A minibinder against a DUF1573 domain-containing protein from Bacteroidales

A leucine, set in a strand with an arginine beside it, marks the binding site on this target, a DUF1573 domain-containing protein from Bacteroidales. The starting design was an 83-residue helical minibinder. All structures and binding outcomes here were predicted by computation, and none was measured.

Target sequence: MPMQAARKLTKISFDKLTYDFGTIYEKDGNATCTFRFVNEGKTPLVILRAQASCGCTVPSYPEYPIAPGDTAEMKVEYRTRHRPGEFSKYIFVYSNTKPDRTTLQIKGVVIPDNGGNSTKPSTRNYRSGELRTRTVSE

Starting binder sequence: GESSSEIEEKLTRRMRNMVKEYFRRLKKYRSIKILRAFFDEFFDFFDQQYEENGLSEEQFDRLFPIMIDFMIEAVEIWLELAS

Folding the sequences together gives this model.
Amino acid sequence: MPMQAARKLTKISFDKLTYDFGTIYEKDGNATCTFRFVNEGKTPLVILRAQASCGCTVPSYPEYPIAPGDTAEMKVEYRTRHRPGEFSKYIFVYSNTKPDRTTLQIKGVVIPDNGGNSTKPSTRNYRSGELRTRTVSE
Amino acid sequence: GESSSEIEEKLTRRMRNMVKEYFRRLKKYRSIKILRAFFDEFFDFFDQQYEENGLSEEQFDRLFPIMIDFMIEAVEIWLELAS
Repeated sequence: MPMQAARKLTKISFDKLTYDFGTIYEKDGNATCTFRFVNEGKTPLVILRAQASCGCTVPSYPEYPIAPGDTAEMKVEYRTRHRPGEFSKYIFVYSNTKPDRTTLQIKGVVIPDNGGNSTKPSTRNYRSGELRTRTVSE
Repeated sequence: GESSSEIEEKLTRRMRNMVKEYFRRLKKYRSIKILRAFFDEFFDFFDQQYEENGLSEEQFDRLFPIMIDFMIEAVEIWLELAS
């Protein structure tokens, strides 16, 4: 296969690839973290898409190209409501870079806000981590 | 019905045509919003075709990198018109 050396690609570098929330509490609401990144190349950097493995995980990122040498932030929100226990979720970041995909991870443990009582264990329809195979890989 | 190869060639051709239309729009009015709309339209097109054509995992693996290459091409077009 011919090399793609003629493309106007740049280089993205994240301050970290994994963020550990540690222990967080459902009663405190959604949790957020920030992945800082730098355009280390010589052409403007564009985030094509950030795709999370779960609707519980919501990335946000700059709409405009990032100039060479500039820093930017990807903010990630984890929705804790009705999601007690340990979690590990992935964000796939696509950009005009080589490689074109960077995989970020968030993890932690959610302590539930269980103020109610129940005399009967609920039969839980387990659907956490619903994935669409055509656009997101785990 | 259509063969796997015919479907993939057809989809690739349609993606190429989307890039041509995007270029036409940018030549009239360069805006980051046009680039972002193209990304949304492109992902939506791919998702719709994947579902409608019942693409296999192997077809997906062949087509997805092609889709990413088209999106990177769109970035390069946008950057060139900025200069």

The leucine is the target's L48, which lies in the stranded part of the site with R49, Y94 and S95. Loops supply the rest, including the target's A6 to L9, P44, V46, I47, Y61 to P65, N96 and D100. The binder met this surface with helices 2 and 3. Each mutant carried one edit to the binder and was compared with the parent, meaning the best design up to that point.

1. R36M replaced an arginine in helix 2 that hydrogen-bonded to the backbone of the target's I47 and E63 and also lay against E63. The mutant ranked far worse, and no reliable pose was found for it. Methionine is long and flexible but has no side-chain hydrogen-bond donor, so the likely cause was the loss of a polar anchor to the target's main chain.

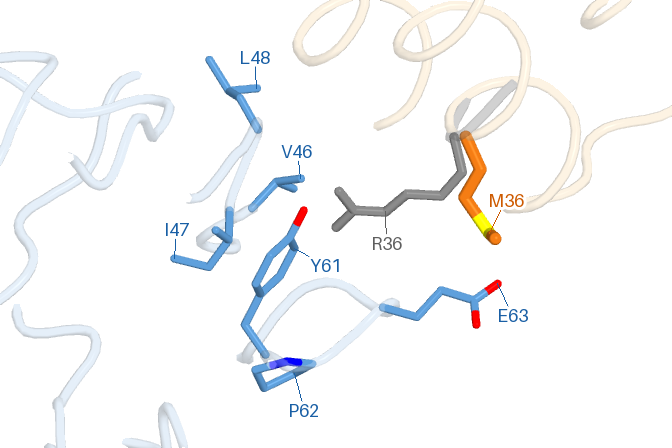
R36M laid onto the parent's pose near target residues V46 to L48 and Y61 to E63, with the old side chain in gray, the new one in orange and the target's residues in blue. Each close-up shows one of several predicted models, with close polar atoms joined by dashes; the text follows the consensus of the predictions, so the two can differ.

2. E80D shortened a glutamate in helix 3 that only grazed the target's K8. Predicted affinity was essentially unchanged, and the parent was kept. The aspartate made no persistent contact with the target, which suggests that the glancing touch had contributed little.

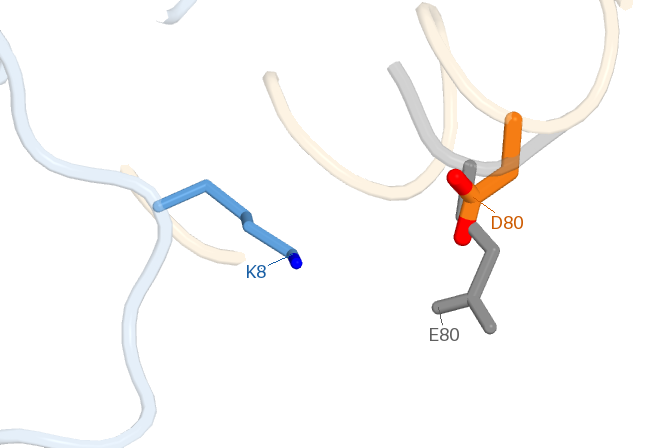
E80D beside the target's K8.

3. I72Q put a polar amide in place of a helix 3 isoleucine that packed against the target's L9 and N96. The modelled interface deteriorated sharply. The binder took up a different pose, in which Q72 hydrogen-bonded to the target's D100 and R101 and rested against R101. The original arrangement probably depended on a nonpolar side chain here, and new hydrogen bonds in another pose did not make up for it.

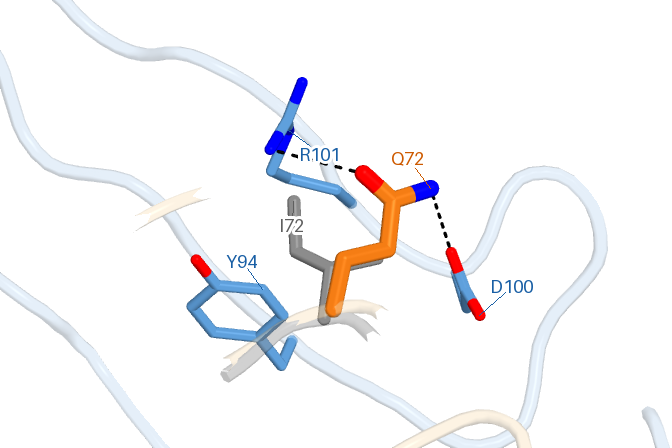
I72Q with the target's Y94, D100 and R101, the old binder laid onto the new pose.

4. R36W exchanged the arginine that bonded to the backbone of the target's I47 and E63 for a large aromatic residue. This was predicted to impair binding severely, and the complex could not be placed with confidence. Tryptophan has one donor on a rigid ring, whereas arginine carries several at the tip of a flexible chain. Together with R36M, the result suggested that size alone could not stand in for the guanidinium group.

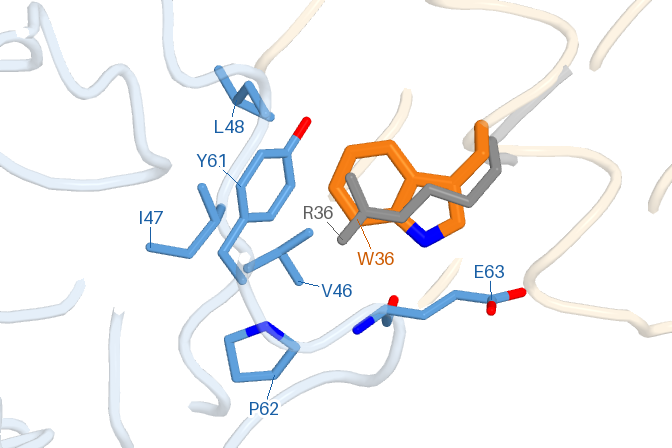
R36W laid onto the parent's pose near the target's V46 to L48 and Y61 to E63.

5. I32L swapped one aliphatic isomer for another in helix 2, where the isoleucine lay against the target's E63 and Y64. The mutant ranked about level with the parent and was not adopted. Leucine touched the same residues, so moving the branch point apparently offered this loop nothing new.

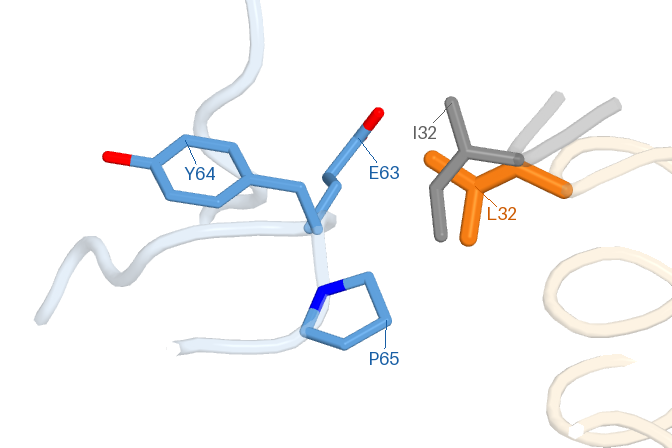
I32L next to the target's E63, Y64 and P65.

6. F60I removed an aromatic ring from helix 3 that had rested on the target's R134. Predicted affinity stayed much the same, and the parent stood. The pose shifted, leaving I60 only brushing the target's L131. The contact between ring and arginine therefore seemed dispensable.

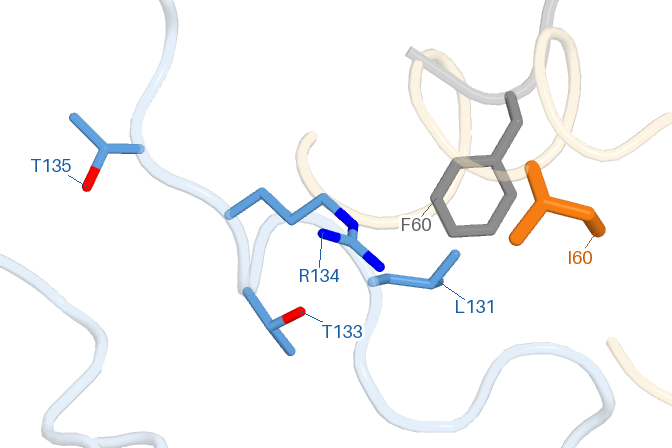
F60I with the target's L131, T133, R134 and T135.

7. D69S took the negative charge from a helix 3 position that had no lasting contact with the target. The modelled interface neither improved nor deteriorated appreciably, so the aspartate stayed. Serine also made no steady contact, as might be expected at a position that this parent was not using.

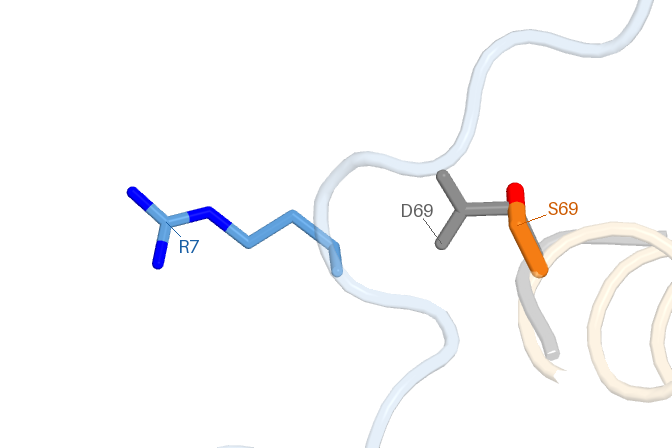
D69S near the target's R7.

8. I68K introduced a positive charge where a helix 3 isoleucine packed against the target's Y94 and D100. The mutant ranked far lower and had no dependable pose. A lysine might in principle pair with D100, but the result suggests that nonpolar packing on the tyrosine mattered more, or that the charge was costly to bury.

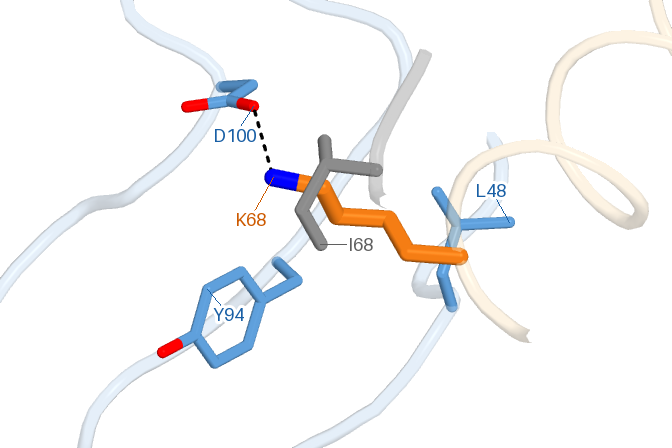
I68K among the target's L48, Y94 and D100.

9. I72L changed the shape of the side chain that touched the target's L9 and N96 while keeping it nonpolar. The edit was predicted to improve binding, and this mutant became the parent. L72 kept N96 and reached the target's R7 and L48 in place of L9, while the backbone of the binder's D69 gained a hydrogen bond to R7. Elsewhere, the binder's I32 lost contact with the target's Y64, and its I68 with D100. Leucine branches farther from the backbone than isoleucine and may have fitted better against L48. Glutamine has similar reach but had fared poorly, so nonpolar character probably counted as well as shape.

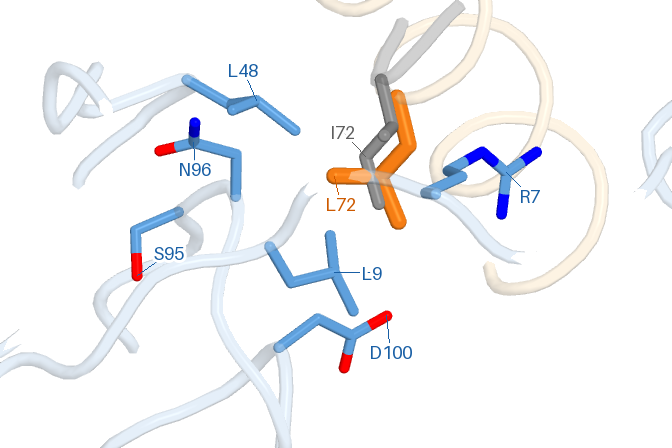
I72L surrounded by the target's R7, L9, L48, S95, N96 and D100.

10. I32F placed an aromatic ring at a position whose isoleucine, in the new parent, packed only against the target's P65. Predicted affinity increased, and the edit was carried forward alongside I72L. F32 lay across the target's V46, E63, Y64 and P65. The binder's F39 also picked up contact with the target's V46, and its W78 with P44. Flat rings pack well against proline and tyrosine, and this one probably bridged a surface too broad for isoleucine or leucine.

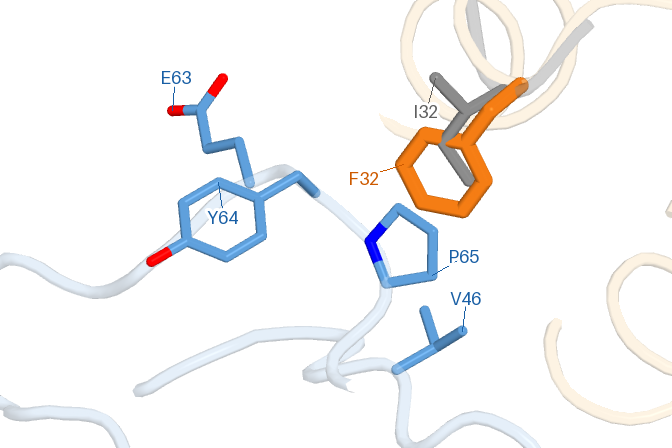
I32F against the target's V46, E63, Y64 and P65.

11. E76D shortened a helix 3 glutamate that now packed against the target's R7 and K8 and hydrogen-bonded to the backbone of K8. The ranking hardly moved, and glutamate was retained. D76 preserved the hydrogen bond and the packing on R7 and formed a salt bridge with R7, while the binder's L79 took over the packing on K8. Either acid seemed to suit this basic loop, and the added salt bridge brought no evident net gain.

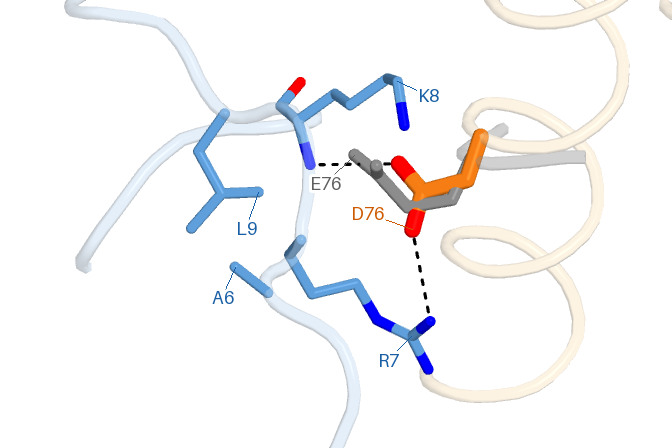
E76D alongside the target's A6, R7, K8 and L9.

12. F32W enlarged the ring that covered the target's V46, E63, Y64 and P65. The mutant ranked about the same as the parent, which kept its phenylalanine. W32 still lay on E63, Y64 and P65, and although it gave up V46, the binder's L35 gained that contact. The loop appeared to accept either aromatic side chain, with no advantage from the extra bulk.

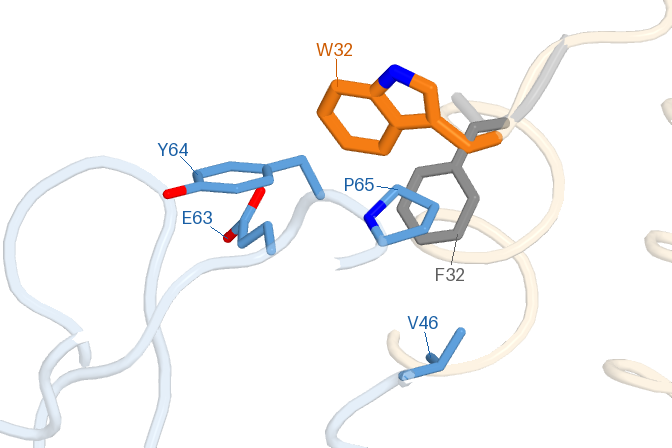
F32W with the target's V46, E63, Y64 and P65.

13. F32R put a long, positively charged side chain in place of the ring spanning the target's V46 and E63 to P65. Predicted affinity decreased steeply. The pose shifted, R32 packed only on the target's Y64, and the binder's W78 came away from P44. Although the target's E63 offered an opposite charge, no salt bridge with R32 appeared, and arginine was presumably a poor cover for the valine and proline.

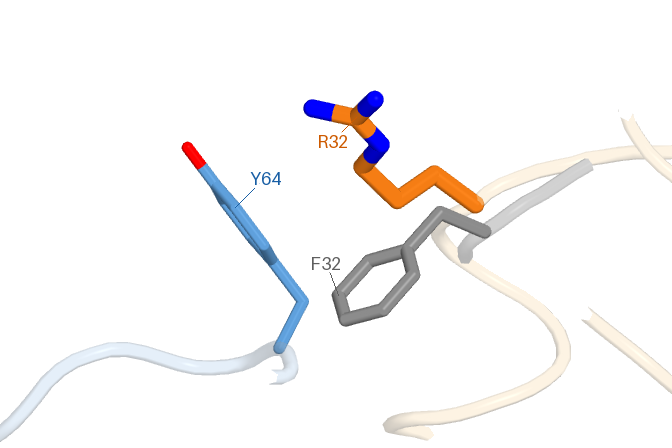
R32 and the replaced F32 of edit F32R beside the target's Y64, with the old binder laid onto the new pose.

14. V75Q substituted a longer, polar residue for a helix 3 valine that nestled against the target's V46 and N96. The mutant ranked much worse, with no trustworthy model of the complex. Glutamine may have been too large for the space, too polar to sit against V46, or both; this one mutant could not separate those causes.

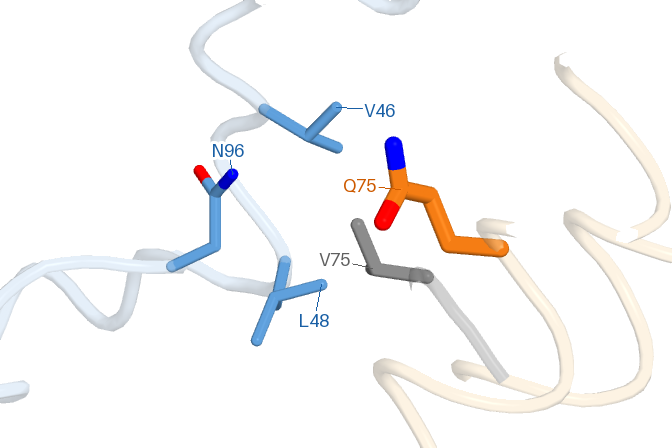
V75Q near the target's V46, L48 and N96.

15. F32L kept the position nonpolar but removed the ring that contacted the target's V46, E63, Y64 and P65. The modelled interface deteriorated greatly. In a shifted pose L32 touched only Y64, while the binder's E76 lost its packing on the target's K8, and its W78 on P44. Leucine had been neutral in mutant 5, but there it replaced isoleucine in an earlier parent. Both results fit the view that this position benefited from a broad aromatic face rather than from hydrophobicity alone.

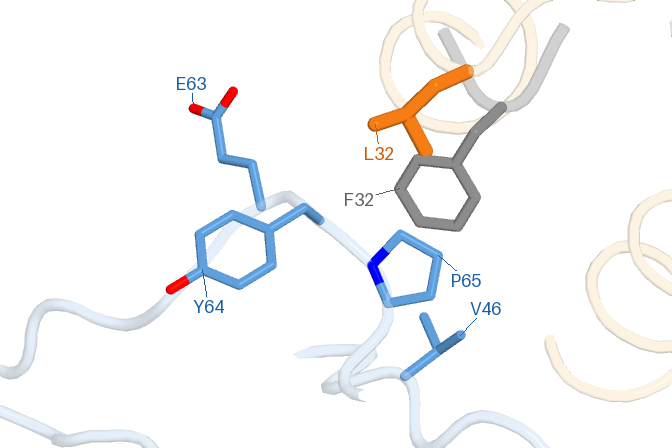
F32L close to the target's V46, E63, Y64 and P65.

16. F32Q offered an uncharged amide in place of the same ring on the target's V46 and E63 to P65. It was predicted to impair binding heavily, and the parent was retained. The pose shifted, with Q32 touching Y64 and P65 but neither V46 nor E63. The binder's R36 gained a salt bridge with the target's E63 but lost its hydrogen bond to the backbone of I47. The ring may thus have helped to hold helix 2 where that arginine could reach the main chain.

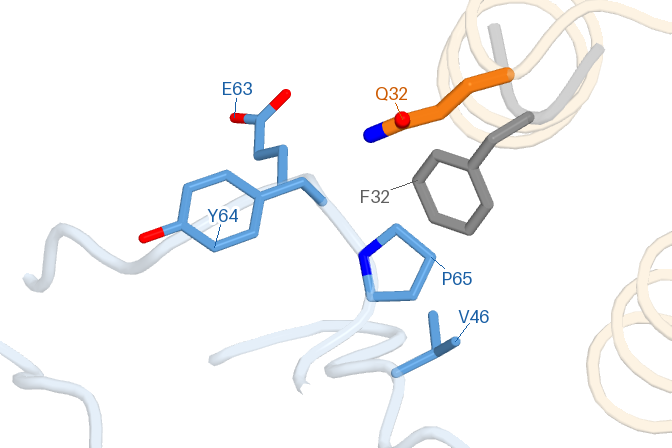
F32Q facing the target's V46, E63, Y64 and P65.

The best design overall was mutant 10, which carried I72L and I32F. It ranked far higher than the starting design, and its interface was predicted with confidence.

Final binder sequence: GESSSEIEEKLTRRMRNMVKEYFRRLKKYRSFKILRAFFDEFFDFFDQQYEENGLSEEQFDRLFPIMIDFMLEAVEIWLELAS

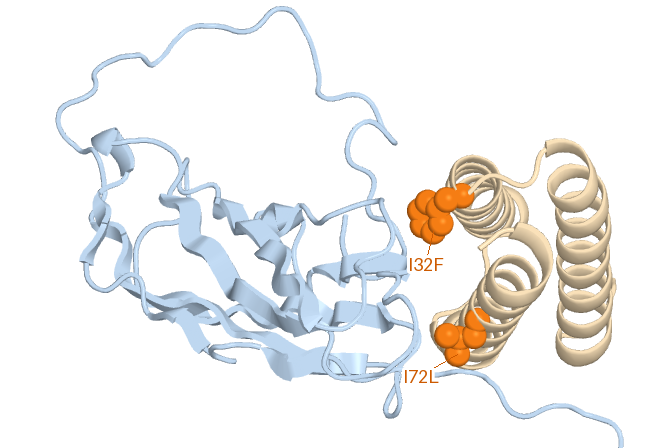
The whole final complex, with the target in pale blue, the binder in pale orange and the side chains that differ from the start as orange spheres.

For this target, the predictions favored a nonpolar core with a polar anchor beside it. On binder helix 2, they favored an aromatic ring at position 32, phenylalanine or tryptophan, over the target's E63 to P65, and arginine at 36 to bond to the backbone of I47 and E63. On helix 3, they favored isoleucine at 68 against the target's Y94, leucine at 72 against R7, L48 and N96, and valine at 75 against V46 and N96. Either acid served at binder position 76, next to the target's R7 and K8.

The binder's F39, F43, F64, M71, W78 and L79 completed the packing in the final model, and its D47 and D69 formed salt bridges with the target's R132 and R7, respectively. Of these, only D69 was edited, and that was before its contact appeared, so their individual importance remained untested. Binder positions 60 and 80 tolerated the edits tried. The predictions argued against losing the arginine at 36, giving up the ring at 32, or placing polar or charged side chains at 68, 72 and 75, even where a hydrogen-bonding or oppositely charged partner lay close by on the target.